# Fitting a minibinder to a tRNA methyltransferase

The target was a tRNA (guanine-N(7)-)-methyltransferase from Clostridiaceae: MRLRRKAWARPELLESNLFIKNPREFKGRFHELFGNKNDICLELGCGKGKFIENIAKENMDKNFVAVDLKDEVLVYVKRKCEELNLNNVRILSFDINYIDEVFEENEVLDIYLNFSTPWPKARHNKRRLTYPRFLQKYIKIMKDDSKIILKTDHEEFFLASIEYLEENDFEIIYKTFDLHSENIKNIMTEYEEKFINKGMKIMHLVSKYKGRGK

The starting design was a 71-residue minibinder with three helices: QEEEEALEIFEEFLEEFEEVVEEEGISQEEKKERADDVFAEHYEDLSSHPREVSKEYLDIIDDILDDFLAQ

A model of the two together, with the target as the first chain:
């Protein structure tokens, strides 16, 4: 049964120094967890962690928290980061609905949303990680001028997300409907590697939080 | 492997969805809420797979939920 398959994953995560066991206890104190004051970036819905391992490896002057609800996918992140000795990554098994309970105001720099579920039916739009109520939670923890950086293969979701962002204190500073045609440096995800071989288009945006302003 | 994983997720949806529909002692409104939650979990898992593998399953479970919610 599904529960039996999931039960194997949590014990393996708990054995790792990379796994955040009591996330709410670190609110405002993540610099203590990492042992430095480098900026902290999140990947929300990190999956098996191909993106997080690559971006962390290329950005050792930043800290990363890989967030997902599914322990069984986070085990892949744990194993890969341990193999590569990536000490600037931490693993968070947590419901993103409550992400503002984990981080303090101004504790998070950039947030990455890579191929999050598009929820195309109107009855499920509230589940989108770019939906206004989620954006309001991210704003509570993000620094001024911090970014939400998004990739998706769903055009309607992409267009809706632009609207959500612009209506909720973000400015779109870059967007493309075909990332791979732009000849721009890109850190690949596992999904993206499989998808590009099928000839489908990846849409990408960078949005900047306008800040609390004065 | 992608196809095998997607099939497994689809089969788990069918089992969990049937358990909700057949559960005794809860209202139809509560069944619809739980059915939607079961759908959402499996839809999200299937969506992490390539479209060529997952599209048919996604369409089927979407139709199953739509039919149930229309009752």
């Amino acid at each position: 049964m599904r529960l039996r398959r999931k039960a194997w994953a949590r014990p393996e995560l708990l054995e790792s120094n990379l796994f955040i066991k009591n996330p709410r206890e670190f609110k405002g104190r993540f610099h203590e967890l990492f042992g430095n004051k480098n900026d902290i970036c999140l990947e929300l819905g990190c999956g098996k962690g191909k993106f997080i391992e690559n971006i962390a490896k290329e950005n050792m002057d930043k800290n990363f928290v890989a967030v997902d609800l599914k322990d069984e996918v986070l085990v892949y992140v744990k194993r890969k980061c341990e193999e590569l000795n990536l000490n600037n990554v931490r693993i968070l098994s947590f419901d993103i609905n409550y992400i503002d309970e984990v981080f303090e105001e101004n504790e998070v720099l950039d947030i990455y949303l890579n191929f999050s579920t598009p929820w195309p039916k109107a009855r499920h739009n509230k589940r989108r990680l770019t939906y206004p109520r989620f954006l309001q939670k991210y704003i509570k923890i993000m620094k001024d001028d911090s970014k939400i950086i998004l990739k998706t293969d769903h055009e309607e979701f992409f267009l809706a997300s632009i609207e959500y962002l612009e209506e909720n204190d973000f400015e779109i500073i870059y967007k493309t409907f075909d990332l791979h045609s732009e000849n721009i440096k890109n850190i690949m995800t596992e999904y993206e590697e499989k998808f590009i071989n099928k000839g489908m288009k990846i849409m990408h945006l960078v949005s900047k939080y306008k800040g609390r302003g004065k | 492997q992608e196809e095998e994983e997607a099939l497994e997720i689809f089969e788990e949806f069918l089992e969990e969805f049937e358990e909700v529909v057949e559960e005794e002692g809860i209202s139809q409104e509560e069944k619809k809420e739980r059915a939607d939650d079961v759908f959402a979990e499996h839809y999200e898992d299937l969506s992490s797979h390539p479209r060529e593998v997952s599209k048919e399953y996604l369409d089927i479970i979407d139709d199953i939920l739509d039919d149930f919610l229309a009752q």

The site on the target included a basic N-terminal stretch, a patch around Trp119 flanked by Lys121, Arg123, His124 and Arg127, and a helix carrying Tyr191 and Phe195. All structures and binding effects here were computed from a model's view of the interface, and none was measured. Each trial made one or more swaps in the baseline, the best design up to that point.

## The rim of the interface

Trial 1 was E52K, in helix 3, where the binder's Glu52 had formed a salt bridge with the target's Lys198. With this swap in place, predicted affinity held, and the baseline stayed. The lysine only grazed the target's Asn197, suggesting that the original bridge was worth little.

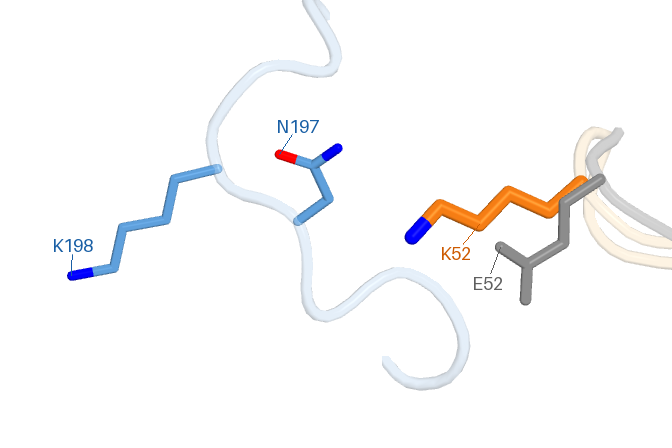
E52K beside the target's Asn197 and Lys198, with the old side chain gray, the new one orange and target residues blue. Dashes in these pictures mark polar contacts in a single prediction; the text counts only contacts that most of the models share.

Trial 2 made E15Y in helix 1, replacing a glutamate with no lasting target contact. By the model's reckoning, the variant was about as good a binder as the baseline, and it was not kept. The tyrosine rested against the target's Leu3, but the added contact apparently bought nothing.

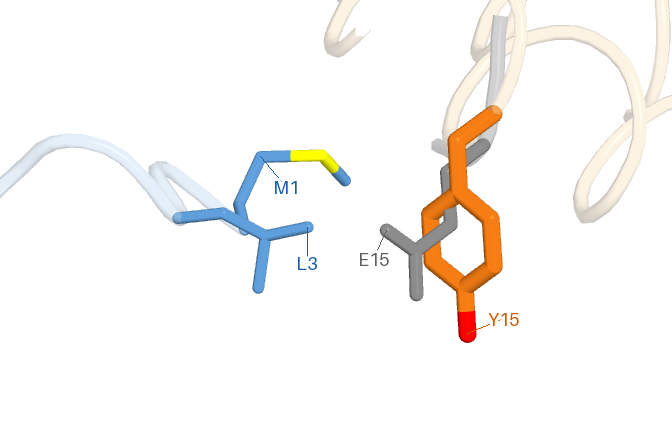
E15Y with the target's Met1 and Leu3.

Trial 3 combined E8F and E16K in helix 1 with D66N in helix 3. The binder's Glu8 had paired with the target's Arg5, Glu16 with Arg2, and Asp66 with Lys121 and Arg123. Binding was predicted to weaken, so the swaps were dropped. Both helix 1 positions lost touch with the target, while the new asparagine hydrogen-bonded to its Arg123. Removing acids opposite a basic surface probably hurt, though no single swap could be blamed.

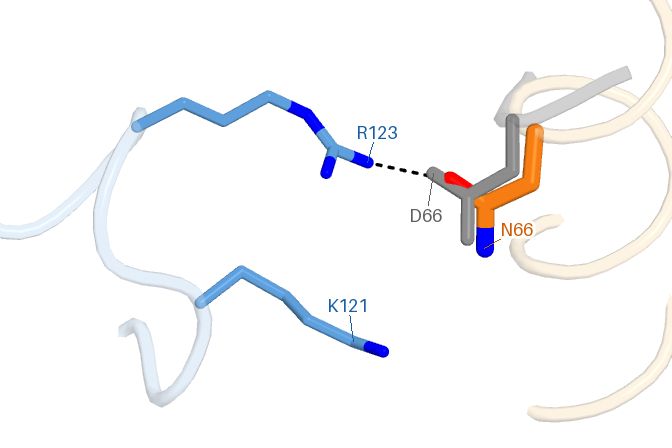
D66N with the target's Lys121 and Arg123.

## Helices 2 and 3 against the basic surface

Trial 4 was E41Y in helix 2. The binder's Glu41 had formed salt bridges with the target's Arg2 and Lys6. In the model, the binder bearing E41Y engaged the target more tightly, and it became the baseline. The ring lay against the target's Lys70, and the binder's Phe39 gained contact with the target's Trp119. Helix 2 may have seated better, offsetting the lost bridges and a few contacts lost elsewhere.

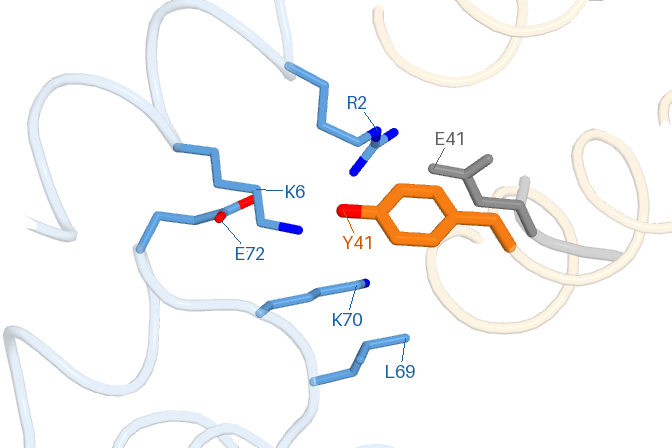
E41Y among the target's Arg2, Lys6, Leu69, Lys70 and Glu72.

Trial 5 made L65F in helix 3, where the leucine had only brushed the target's Arg123 and His124. Predicted affinity rose, and the swap was carried forward. The phenylalanine made just a glancing contact with the target's Arg127, while the binder's Ala40-bearing helix gained one between Asp37 and the target's Leu3. These contacts did not clearly explain the gain.

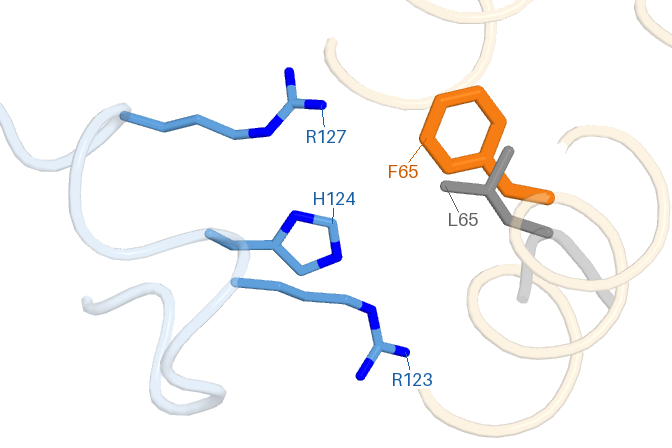
L65F near the target's Arg123, His124 and Arg127.

Trial 6 was D62R, also in helix 3. The binder's Asp62 had bridged the target's Lys121 and Arg123 and hydrogen-bonded to His124. The model rated the variant a far weaker binder, and it was discarded. It could not be placed reliably on the target. The likely cause was a long, positive side chain entering a positive cluster that the aspartate had complemented.

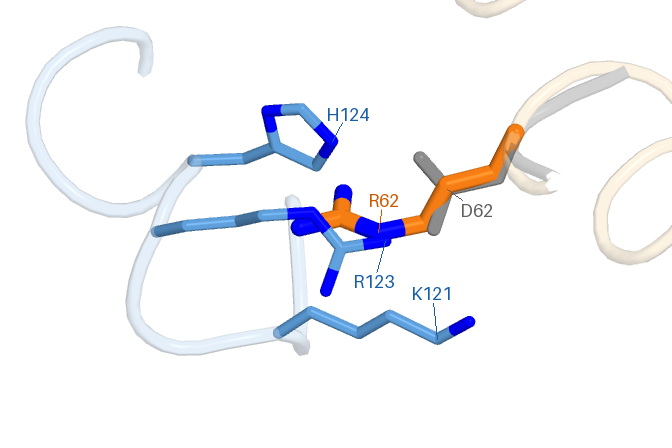
D62R, laid onto the earlier design's pose, with the target's Lys121, Arg123 and His124.

## Along helix 2 and into the loop

Trial 7 brought together D37A and S48Q in helix 2 and R51N in the following loop. The binder's Asp37 had leaned on the target's Leu3, while Ser48 had skimmed Tyr191 and Arg51 had skimmed His154. Binding was predicted to improve, and all three swaps joined the baseline. The alanine touched the target only lightly, and the asparagine had no steady partner. The glutamine, however, hydrogen-bonded to the backbone of the target's Phe115, and the binder's Pro50 settled against the target's Tyr191. Better anchoring at this end of the helix was plausible, but no swap was tested alone.

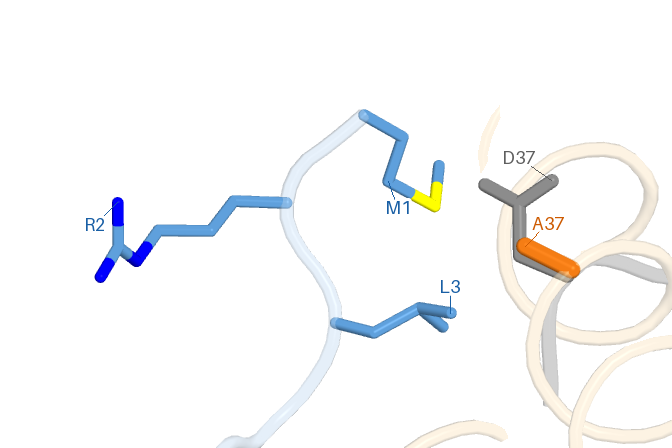
D37A with the target's Met1, Arg2 and Leu3.

Trial 8 was F39Y in helix 2, whose phenylalanine had nestled against the target's Trp119, His124 and Arg127. The binder bearing F39Y was modelled to engage less tightly, and Phe39 stayed. The tyrosine kept those neighbors and added a hydrogen bond to the target's His124, but the binder's Asp62 lost its own bonds to His124 and Arg123. The hydroxyl seemed to displace a more valuable interaction.

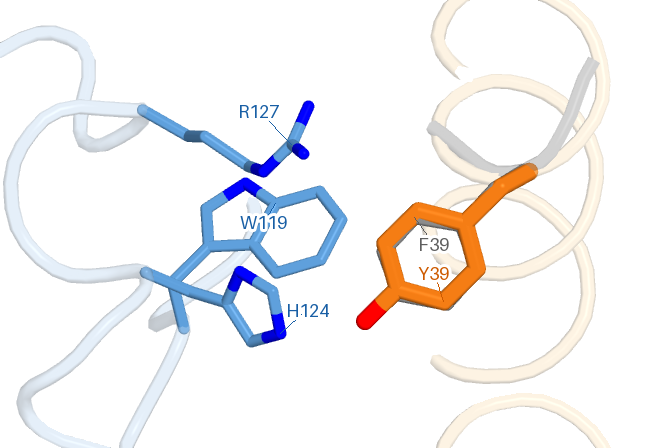
F39Y with the target's Trp119, His124 and Arg127.

Trial 9 combined E30R and Y41K in helix 2 with D66Q in helix 3. The binder's Glu30 had no regular partner, Tyr41 had touched the target's Leu3, Leu69 and Lys70, and Asp66 had paired with the target's Arg123. Predicted affinity fell sharply, and the baseline stood. No dependable binding arrangement emerged. Every swap made the binder more positive, which probably suited this basic site poorly.

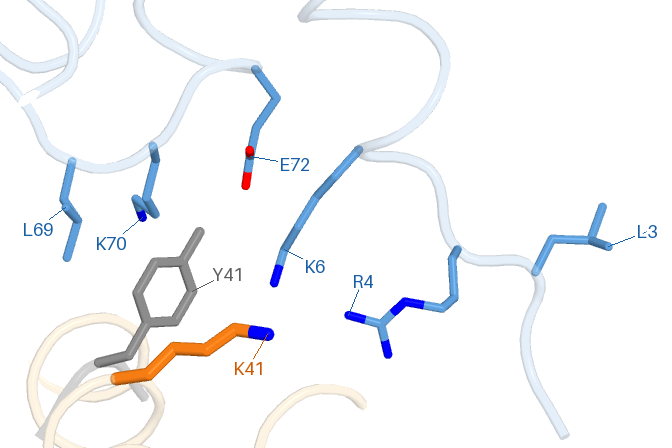
Y41K amid the target's Leu3, Arg4, Lys6, Leu69, Lys70 and Glu72.

Trial 10 made R34K and D45S in helix 2 and P50D in the loop. The binder's Arg34 had touched the target's Met1, Asp45 had bridged to Lys70, and Pro50 had sat against Tyr191 and Phe195. By the model's reckoning this was a weaker binder, and it was set aside. The lysine kept the old contact, the serine hydrogen-bonded to the target's Lys70, and the aspartate only grazed its Lys198 and Met200. Losing the salt bridge, the proline's nonpolar fit, or both could have accounted for the drop.

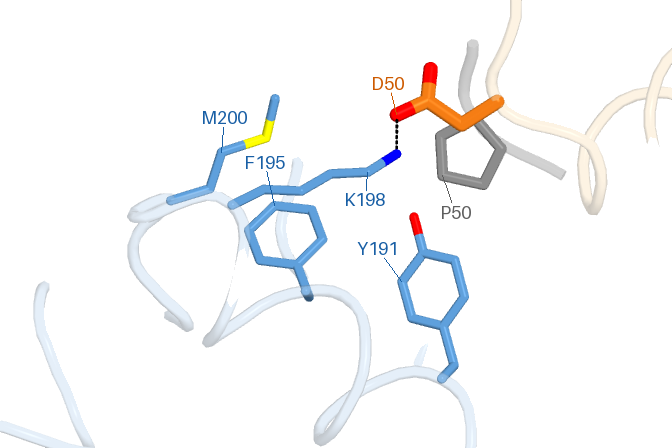
P50D with the target's Tyr191, Phe195, Lys198 and Met200.

Trial 11 tried Y41R alone, again replacing the ring that met the target's Leu3, Leu69 and Lys70. Binding was expected to stay about the same, so the baseline kept Tyr41. The arginine found no steady contact. The ring was apparently dispensable in this design, and positive charge at this position was unlikely to explain trial 9 by itself.

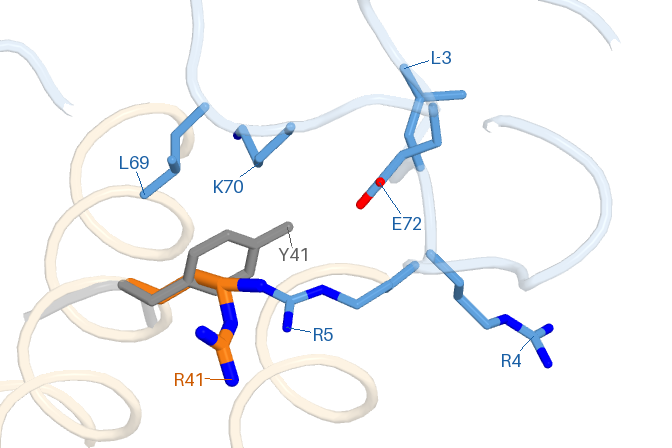
Y41R with the target's Leu3, Arg4, Arg5, Leu69, Lys70 and Glu72.

## Helix 1 and its neighboring helices

Trial 12 joined E5W and E12Y in helix 1 with Y43S in helix 2. The binder's Glu5 had no stable contact, Glu12 had paired with the target's Lys6, and Tyr43 had covered its Thr117 and Trp119. The variant was predicted to engage far less tightly and was dropped. The binder shifted on the target: the tryptophan found no partner, the new tyrosine met the target's Arg2 and Arg5, and the serine retained only Trp119. The binder's Glu44 also left that tryptophan. Losing a central ring was a plausible cause, inseparable here from the loss of the acids.

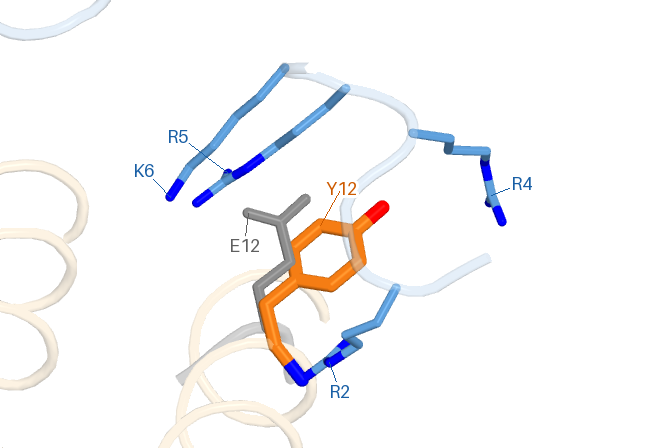
E12Y with the target's Arg2, Arg4, Arg5 and Lys6.

Trial 13 combined E16A and E19L in helix 1 with F65Y in helix 3. The binder's Glu16 had lain against the target's Arg4, Glu19 had formed a salt bridge with it, and Phe65 had brushed the target's Arg127. Predicted affinity fell, leaving the baseline unchanged. Both helix 1 positions lost contact, while the tyrosine brushed the target as before. That pointed toward the missing acids, without clearing F65Y.

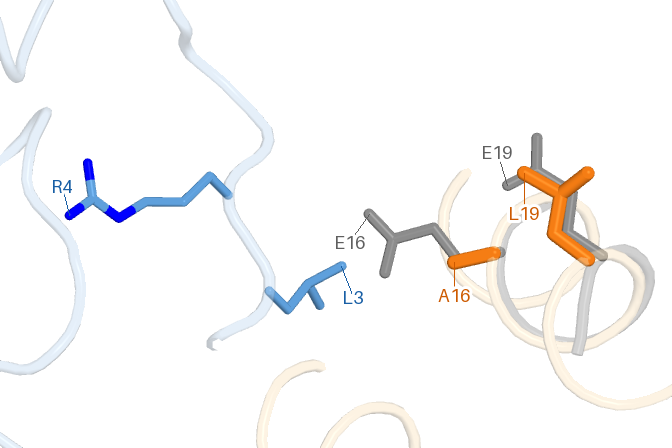
E16A and E19L with the target's Leu3 and Arg4.

Trial 14 made A40V in helix 2, with F65H and L69E in helix 3. The binder's Ala40 had touched the target's Trp119, Phe65 had skimmed Arg127, and the binder's Leu69 had no lasting contact. The model judged this a stronger binder, and it became the baseline. The valine stayed on the target's Trp119, the histidine hydrogen-bonded to its Arg123, and the glutamate remained unpaired. The binder's Glu12 also gained a bridge to the target's Arg5. A fuller nonpolar fit, the new bonds and extra negative charge may each have contributed.

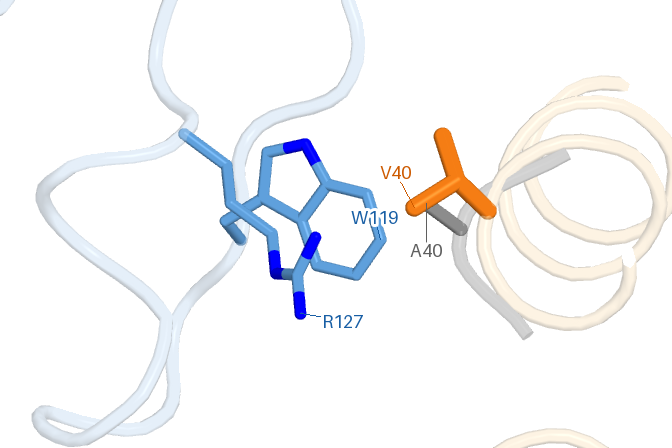
A40V with the target's Trp119 and Arg127.

## Around the target's Trp119 and N-terminus

Trial 15 was F39A, removing the helix 2 ring that lay against the target's Trp119 and His124. Binding was predicted to weaken greatly, and Phe39 was retained. The alanine made no steady contact, and the binder's Asp62 lost its hold on the target's Arg123. The ring probably both filled this space and supported the neighboring polar contacts.

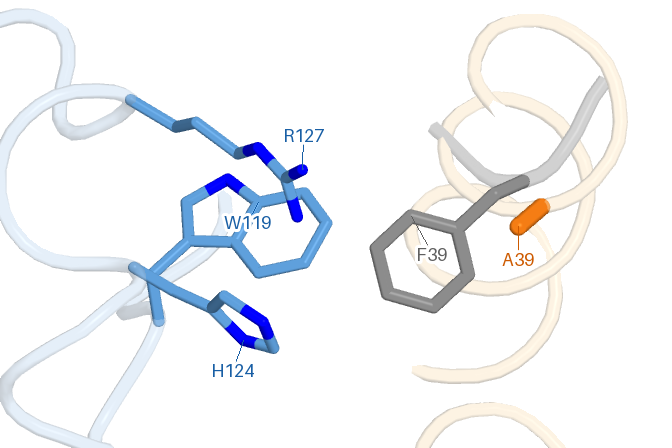
F39A with the target's Trp119, His124 and Arg127.

Trial 16 combined E15D in helix 1 with Y41K and Y43L in helix 2. The binder's Glu15 had no fixed partner. Its Tyr41 had touched the target's Arg2 and Lys70 and hydrogen-bonded to Glu72, while Tyr43 had covered the target's Thr117 and Trp119. The variant was computed to engage far less tightly and was rejected. The model could not settle on a placement for it. Since position 41 had earlier tolerated arginine, Y43L was a natural suspect, although both Y41K variants had also fared very poorly.

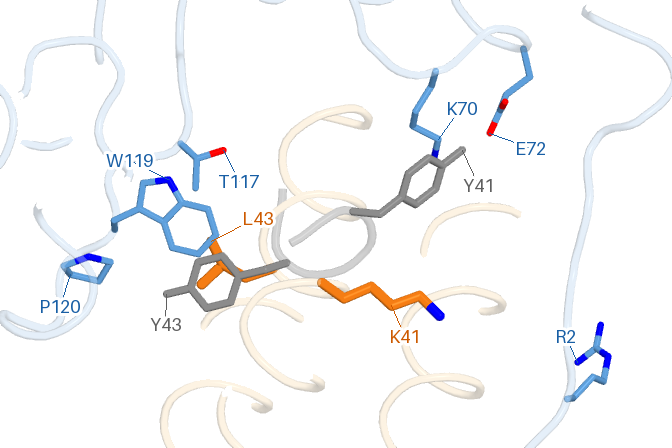
Y43L and Y41K with the target's Arg2, Lys70, Glu72, Thr117, Trp119 and Pro120.

Trial 17 made E12P, F39V and D59E, one in each helix. The binder's Glu12 had bridged to the target's Arg5, Phe39 had met Trp119 and His124, and Asp59 had paired with Lys121. Predicted affinity dropped steeply, and the baseline stayed. The valine lost contact, while the proline and the new glutamate only grazed the old partners. The missing ring echoed F39A, and proline, which lacks a backbone NH, may also have disturbed helix 1.

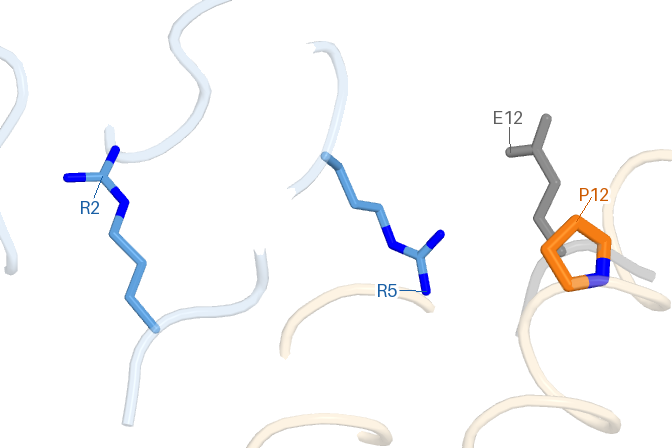
E12P with the target's Arg2 and Arg5.

## The assembled interface

The best design came from trial 14. It carried D37A, A40V, E41Y, S48Q, R51N, L65H and L69E, and was predicted to bind far better than the start, with a confidently modelled interface.

Its sequence was: QEEEEALEIFEEFLEEFEEVVEEEGISQEEKKERADAVFVYHYEDLSQHPNEVSKEYLDIIDDIHDDFEAQ

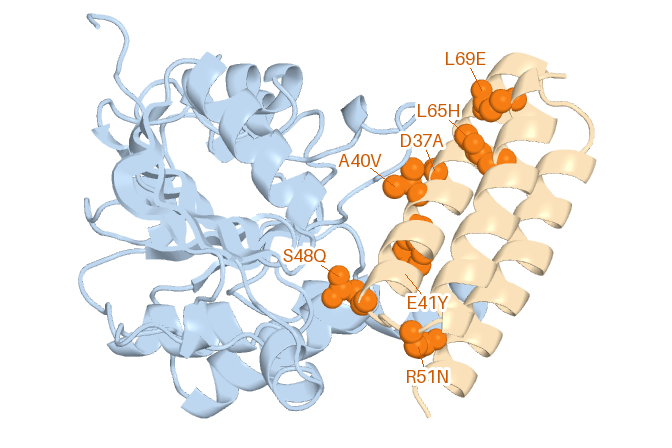
The whole final complex, with the target pale blue, the binder pale orange and side chains that differ from the start as orange spheres.

## What this target wants

The predictions favored a nonpolar center on the target's Trp119, supplied by the binder's Phe39, Val40 and Tyr43. Phenylalanine at 39 had the clearest support, since both adding a hydroxyl and removing the ring lowered predicted binding. Evidence for the other two came only from combined swaps.

Around that center, the predictions favored acids facing the target's basic residues. The binder's Asp62 stood out, bonding to the target's Lys121, Arg123 and His124, with Asp59, Asp66 and the hydrogen-bonding His65 nearby. The binder's Glu12, Glu16 and Glu19 met the target's N-terminal arginines, and Asp45 met its Lys70.

Beyond helix 2's center, the favored design used Gln48 to reach the target's backbone and Pro50 to fit against its Tyr191 and Phe195. At binder position 41, tyrosine was preferred to glutamate, though arginine did about as well. Positions 15 and 52 tolerated the single swaps tried.

The predictions argued against shrinking the central rings, placing positive charge at binder position 62, stripping several acids at once, or adding a hydrogen bond at the expense of an established network.